Researcher: The surface our nanobody covers on this BrnT family toxin from Pseudomonadota is mostly strands and adjoining loops, mixing acidic and hydrophobic side chains.

The target is: MKITFDPHKNARNRQKQGIDLAEIEAVFYDPYAITIEDLDHDEERFVTIGQDHLGRVVIVAYHYRGNHELRVISARTAQRHERQHDEQEAHHARTR

The starting binder is: DVQLVESGGGLVQPGGSLRLSCAASGRTSSIRKMGWFRQAPGKEREFVVAITKSDATFDAVSLEGRFTISRDNAKNTVYLQINSLRPEDTAVYYCASVSRPGLVRIRAPEDYDYWGQGTLVTVSS

Predicted structure:
């Protein structure tokens, strides 16, 4: 899997969110991550909520280019209510 | 209405491989996503893999890439290739699909609209 992004969008994301889009790959390997597909868009779009390499809960918006390229649009840290939902899902999965 | 029929289950040896099929019929043009789930005895139904209309794929990290989904668009059929089979892979495997618009949690079975009756995979010990 290849992860790509627009360098201009990354510069904005680093400025606004404090997150470098080159450094969020761990989110896609978090076994407790939640991935949501938005079926209303003309192009397929996804949001994954999971932990990055620093242990932050991060929300990553992306789409695919073909079968093997994941194109990241933006990423931000989760807010408190978003973290609680993610943590409850991870706890539920572990206890069942 | 969409109907899903799984096939290909059976008894296999540890370390072996198996390919399951899920044939879709009915209003197949409405299908937006297909996936595989499984349910072992005494456990909840769990996500295995999914594939989208554009062939993007998502798998359960805990399954370590041993499960691969593919699709034959001409046949409205998805396949599940299971490799390096282990006794803990013993379960009923279900095909599921989504036809509704809106937001779908890809790994959540409650967000899938249509389900097959399942096919049993038994891995001997």
């Amino acid at each position: 899997m290849k992860i790509t992004f627009d360098p201009h969008k990354n510069a904005r994301n680093r400025q606004k969110q404090g997150i470098d889009l080159a450094e969020i790959e761990a989110v896609f390997y978090d076994p407790y991550a939640i991935t949501i597909e938005d079926l209303d868009h003309d192009e397929e779009r996804f949001v994954t909520i999971g932990q990055d390499h620093l242990g932050r809960v991060v929300i990553v918006a992306y789409h695919y280019r073909g079968n093997h390229e994941l194109r990241v649009i933006s990423a931000r840290t989760a807010q408190r209510h978003e973290r609680q939902h993610d943590e409850q899902e991870a706890h539920h999965a572990r206890t069942r | 209405d969409v109907q899903l029929v799984e096939s290909g289950g059976g008894l296999v040896q540890p370390g072996g491989s198996l390919r399951l099929s899920c044939a879709a019929s009915g209003r197949t043009s409405s299908i937006r996503k297909m996936g595989w789930f499984r349910q072992a005895p005494g456990k909840e139904r769990e996500f295995v893999v999914a594939i989208t209309k554009s062939d993007a794929t998502f798998d359960a990290v805990s399954l370590e890439g041993r499960f691969t989904i593919s699709r034959d668009n001409a046949k409205n059929t998805v396949y599940l290739q299971i490799n390096s089979l282990r006794p803990e892979d013993t379960a009923v495997y279900y095909c599921a699909s989504v036809s509704r618009p809106g937001l779908v949690r890809i790994r959540a079975p409650e967000d899938y609209d249509y389900w097959g009756q399942g096919t049993l995979v038994t891995v001997s010990s």

How should I read the trials?

Modeller: Every structure and binding effect here is inferred by computation, and none is observed experimentally. Numbering runs sequentially along each chain, without an antibody scheme. Each trial mutates the binder and is compared with the current lead, initially the starting design.

Researcher: What does T to N at position 52, in CDR2, do?

Modeller: It ranks about the same, so the current lead stays. T52 hydrogen-bonds to target E44 and rests against it and F46. Asparagine bonds to target E37 instead. Binder K53 and S54 lose backbone bonds to target E44, while binder R32 gains a salt bridge to target D40, so the changes may cancel.

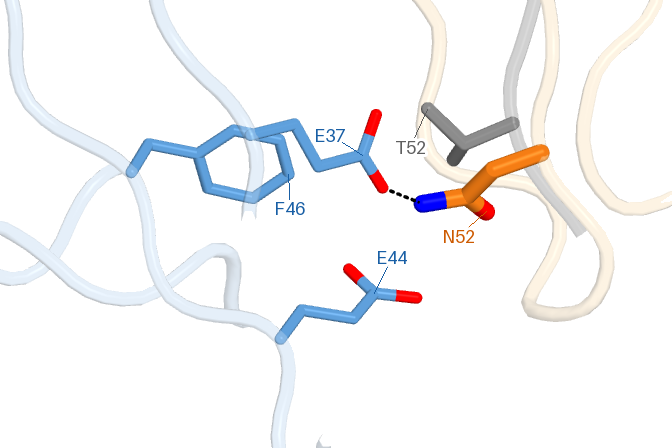
T to N at position 52 near target E37, E44 and F46, with the old side chain gray, the new one orange and target residues blue. Dashes in these pictures mark polar contacts in a single prediction; the text goes by what most predictions agree on, which may be fewer bonds.

Researcher: And I to Q at position 106, in CDR3?

Modeller: Predicted binding is weaker. I106 pairs its backbone with target T35 and lies against T35, E37 and F46. The glutamine variant has no reliable pose, but a polar amide is probably a poor substitute beside that aromatic ring.

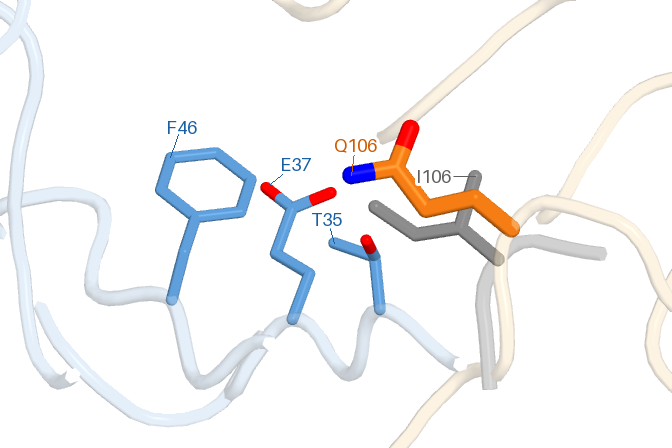
I to Q at position 106, with target T35, E37 and F46.

Researcher: What about A to S at position 56, in CDR2?

Modeller: That ranks lower. The alanine's methyl group touches target Y64. Serine adds a hydroxyl that may be costly to bury there, though the variant cannot be placed well enough to tell.

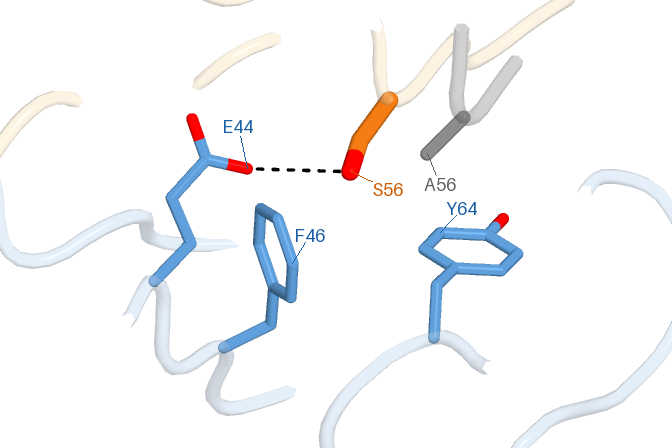
A to S at position 56, with target E44, F46 and Y64.

Researcher: Suppose we make I to G at position 106.

Modeller: Computed binding goes down sharply, and the pose is uncertain. Glycine removes the side chain that meets target T35, E37 and F46, and loosens the backbone. Together with glutamine, it suggests this position needs hydrophobic bulk.

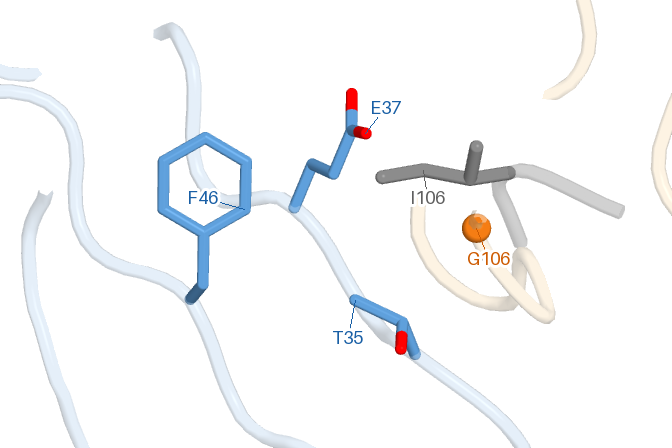
I to G at position 106, with target T35, E37 and F46.

Researcher: How does F to A at position 58, in CDR2, fare?

Modeller: It is far inferior by the score. The phenylalanine ring spans target T35, F46 and Y64. No dependable pose emerges for alanine, whose methyl presumably leaves much of that patch uncovered.

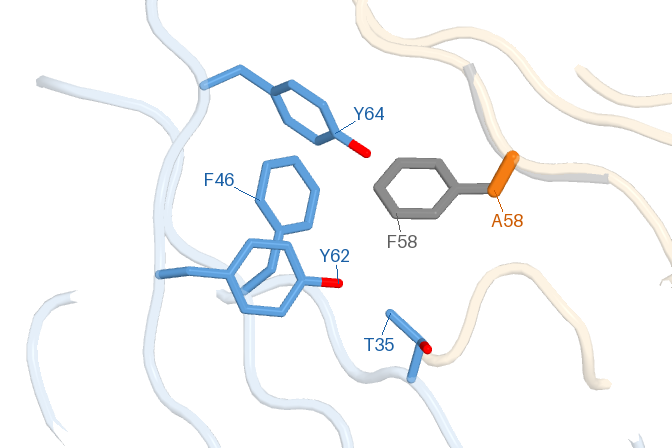
F to A at position 58, laid onto the earlier design's pose, with target T35, F46, Y62 and Y64.

Researcher: Take two together: K to Y at position 33, in CDR1, and S to Q at position 54, in CDR2.

Modeller: The pair ranks far worse. Binder K33 forms a salt bridge with target E37, and binder S54 bonds to target E44 through backbone and side chain. Tyrosine removes the charge and glutamine lengthens the donor, but with two mutations and no trustworthy pose, neither can be singled out.

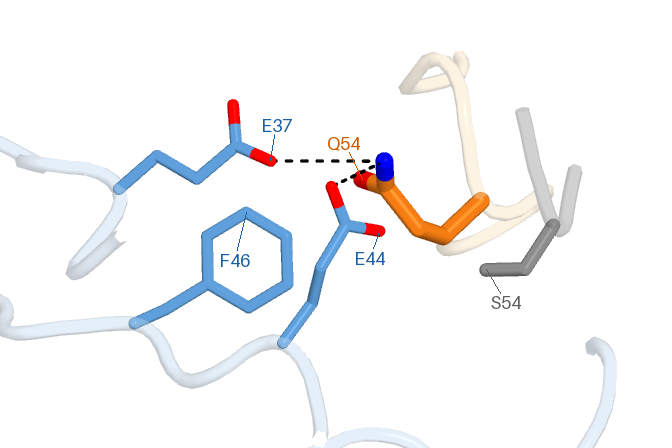
S to Q at position 54, with target E37, E44 and F46.

Researcher: What happens with R to T at position 107, in CDR3?

Modeller: Predicted binding is much weaker. Arginine hydrogen-bonds to target T35. Threonine is short and branched, so it may not reach, although the modelled complex is too uncertain to show that.

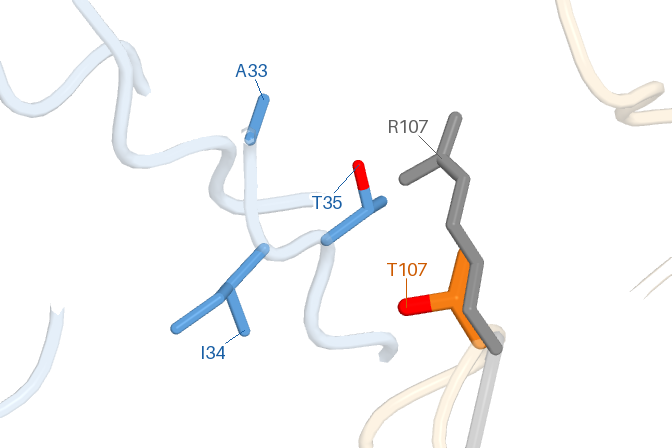
R to T at position 107, with target A33, I34 and T35.

Researcher: And T to I at position 52?

Modeller: This ranks better and becomes the current lead. Isoleucine gives up the hydrogen bond to target E44 but still touches E44 and F46, and now reaches Y64. Extra hydrophobic contact with the aromatics plausibly outweighs the losses, which include binder F58's contact with target F46 and binder R107's bond to target T35.

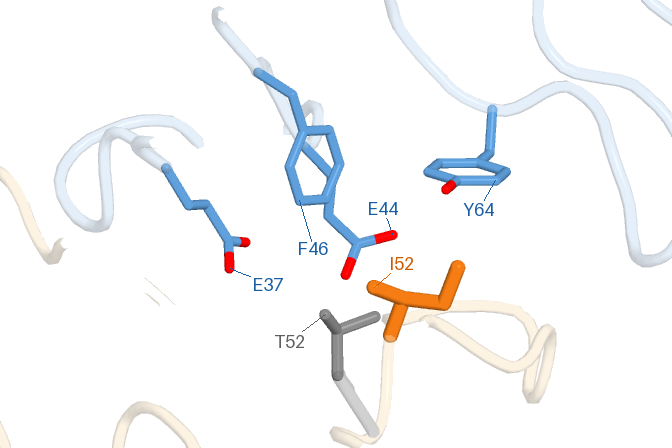
T to I at position 52, with target E37, E44, F46 and Y64.

Researcher: With I52 in place, what does R to Y at position 32, in CDR1, do?

Modeller: It ranks far lower. In the current lead, R32 lies along target L39, bonds to its backbone and forms a salt bridge with target D40. The tyrosine variant lacks a credible pose; losing a positive charge beside an acidic loop is a likely cause.

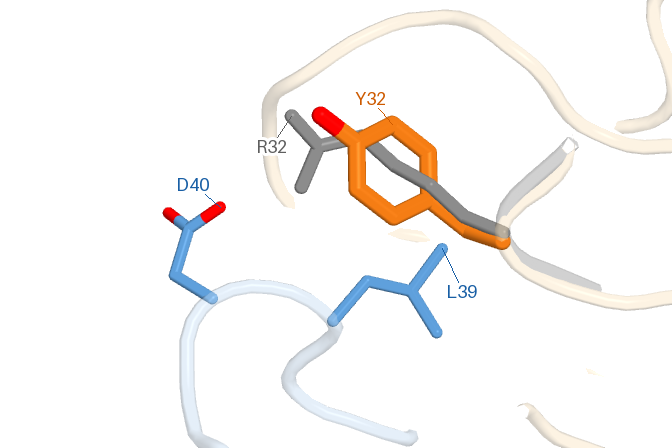
R to Y at position 32, laid onto the earlier design's pose, with target L39 and D40.

Researcher: How about R to Q at position 107?

Modeller: Computed binding goes up, and Q107 joins I52 in the current lead. By now the arginine only grazes target D30, P31, A33 and T35. Glutamine settles against T35 and hydrogen-bonds to the target backbone at A33 and T35. Its amide seems to have the right reach, where arginine may be too long and threonine too short. CDR2 meanwhile loses contacts with target G66 and N67.

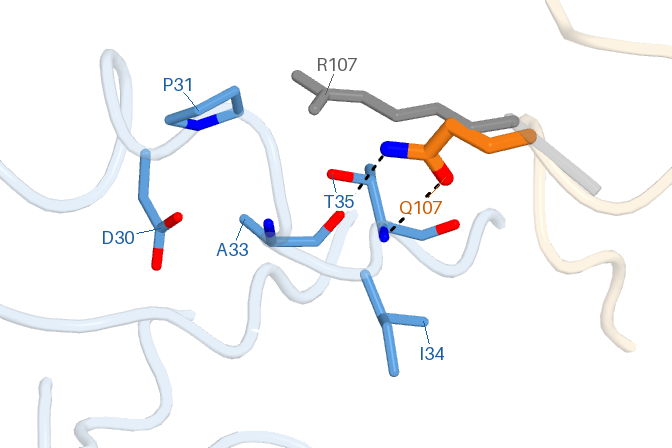
R to Q at position 107, with target D30, P31, A33, I34 and T35.

Researcher: What of V to F at position 104, in CDR3?

Modeller: Predicted binding is essentially unchanged, so valine stays. Both residues pair their backbone with target E37 and touch target L39, though phenylalanine loses valine's snug contact with E37. Nearby bonds are both gained and lost. The backbone pairing may matter more here than side-chain size.

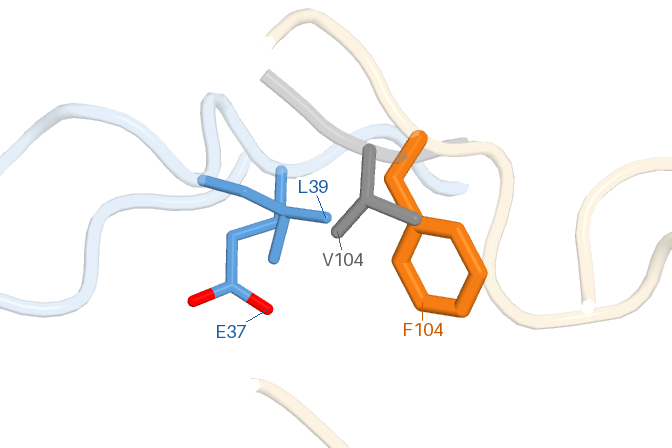
V to F at position 104, with target E37 and L39.

Researcher: And K to I at position 33?

Modeller: The variant ranks much worse. Isoleucine cannot replace lysine's salt bridge to target E37, and no convincing pose is found. One reading is that this carboxylate is left short of a polar partner.

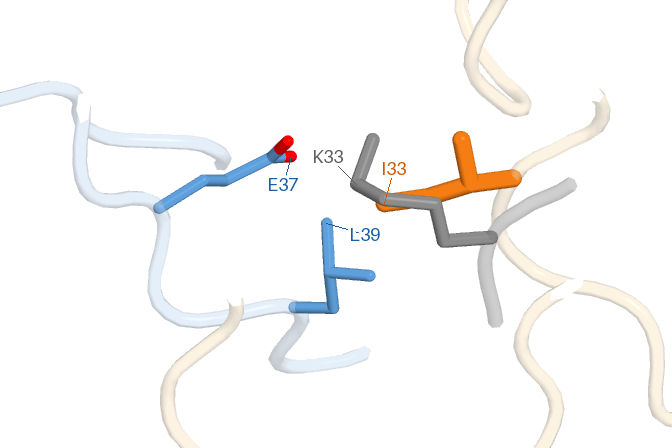
K to I at position 33, with target E37 and L39.

Researcher: What about T to V at position 57, in CDR2, with Q to Y at position 107?

Modeller: Together they are greatly inferior by the score. Binder T57 only brushes target Y64, whereas binder Q107 bonds to the backbone of target A33 and T35. Replacing that amide with a bulky ring could be the cost, but the pose is unresolved and the valine may contribute.

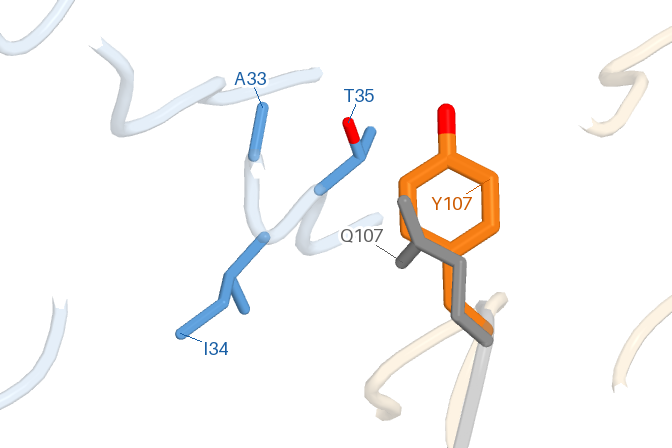
Q to Y at position 107, laid onto the earlier design's pose, with target A33, I34 and T35.

Researcher: Suppose K to I at position 33 comes with I to N at position 52.

Modeller: The combination ranks higher, and both mutations enter the current lead. Binder I33 rests against target E37 in place of the salt bridge. Binder N52 trades contact with target F46 and Y64 for hydrogen bonds to E37 and E44. Binder R32 now forms a salt bridge with target E37, and binder A56 and F58 gain contact with target F46, although some contacts with target L39 and E44 go.

I33 alone ranks much worse, and N52 makes little difference in the starting design, so the gain appears to depend on context. Asparagine and arginine may satisfy the carboxylate that lysine leaves behind.

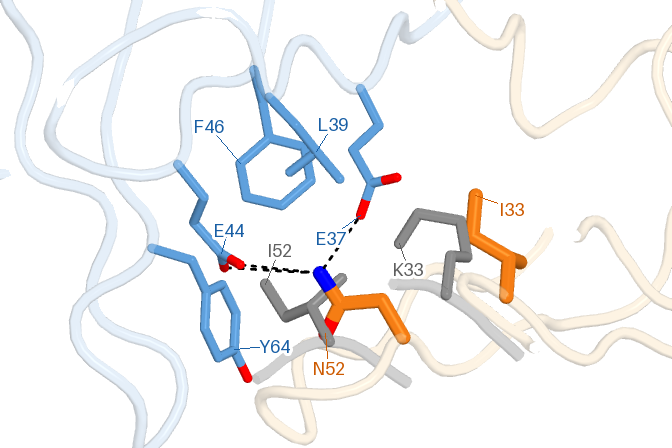
I to N at position 52 and K to I at position 33, with target E37, L39, E44, F46 and Y64.

Researcher: What does R to L at position 32 do from there?

Modeller: Computed binding drops steeply. Leucine keeps the contact with target L39 but loses the salt bridge to E37, which binder I33 also stops touching. New backbone bonds from binder G102 to target L39 and D40 do not make up for it. As with tyrosine, the missing charge seems to matter.

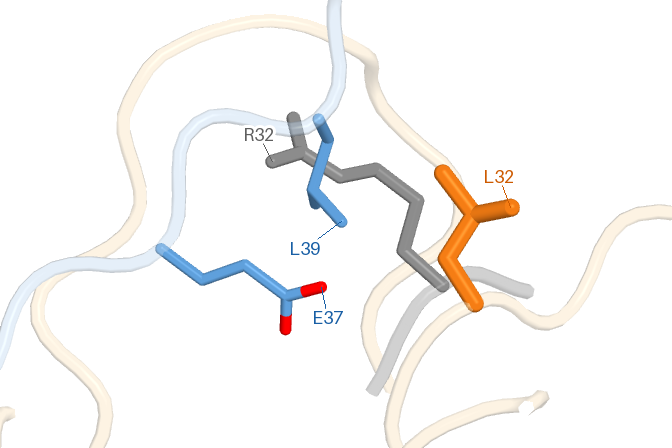
R to L at position 32, with target E37 and L39.

Researcher: And L to V at position 103, in CDR3?

Modeller: It ranks lower. Leucine lies across target I36 and D38, while the shorter valine reaches only I36. That lost coverage probably contributes.

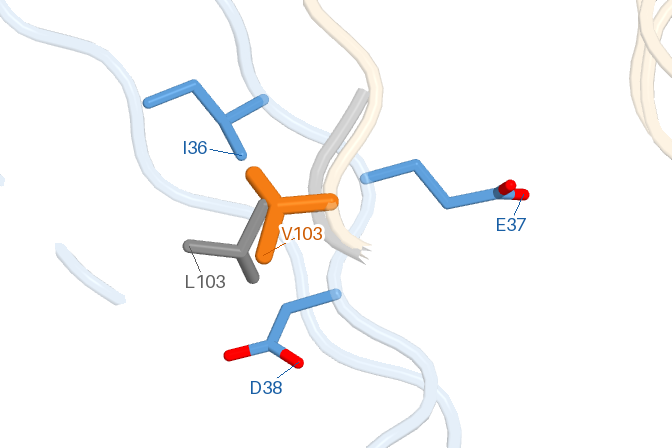
L to V at position 103, with target I36, E37 and D38.

Researcher: How does F to L at position 58 compare?

Modeller: Predicted binding is far weaker. Leucine still meets target T35 but loses F46, despite a new backbone bond from binder T57 to target Y64. Taken with alanine, this suggests the patch needs a broad aromatic ring.

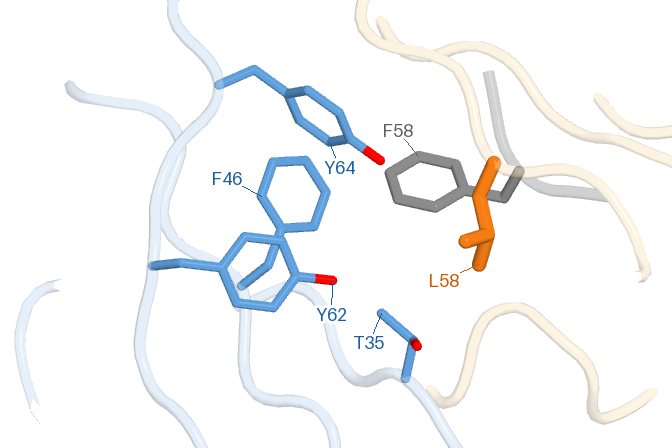
F to L at position 58, with target T35, F46, Y62 and Y64.

Researcher: What about L to F at position 103?

Modeller: It ranks far worse. Phenylalanine touches target I36 and D38 just as leucine does, so the contacts do not explain the drop.

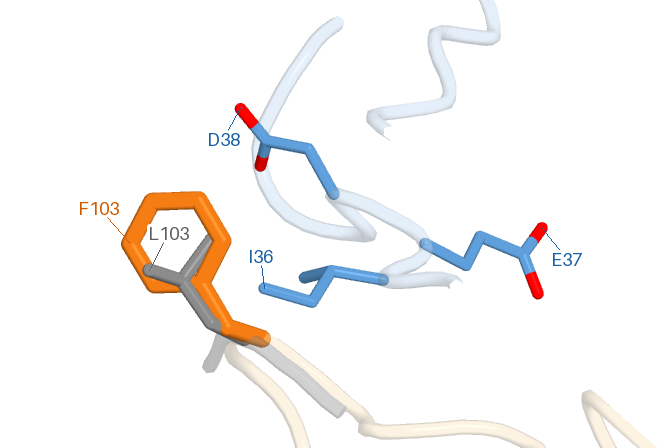
L to F at position 103, with target I36, E37 and D38.

Researcher: Which design is best overall, and what does this target want?

Modeller: The best carries I33, N52 and Q107. It ranks far better than the start, with moderate confidence in its predicted interface.

Its sequence is: DVQLVESGGGLVQPGGSLRLSCAASGRTSSIRIMGWFRQAPGKEREFVVAINKSDATFDAVSLEGRFTISRDNAKNTVYLQINSLRPEDTAVYYCASVSRPGLVRIQAPEDYDYWGQGTLVTVSS

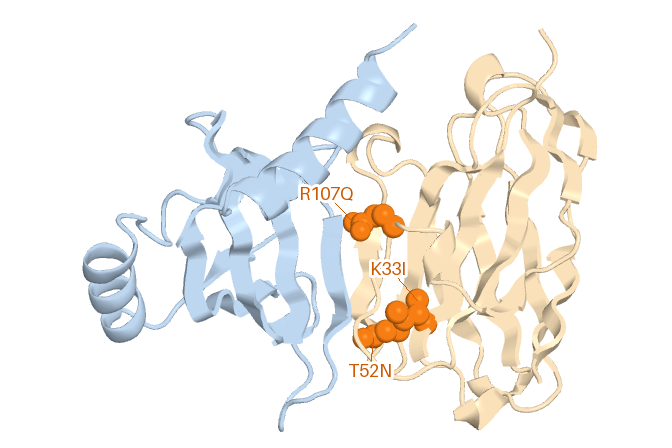
The whole final complex, with the target pale blue, the binder pale orange and side chains that differ from the start as orange spheres.

Modeller: The predictions favor a CDR3 whose backbone pairs with target E37 and T35 through binder positions 104 and 106. They prefer hydrophobic isoleucine at 106, leucine at 103 across target I36 and D38, and glutamine at 107 to bond with the target backbone, while 104 tolerates valine or phenylalanine. Around target F46 and Y64, they favor an aromatic ring at binder position 58 and a small nonpolar residue at 56. Acidic target E37 and E44 are served by a positive charge at binder position 32 and hydrogen-bond donors at 52 and 54.

The predictions argue against shrinking binder positions 58 or 106, making 56 or 106 polar, resizing 103, removing the charge at 32, or giving up lysine at 33 without another polar partner for target E37.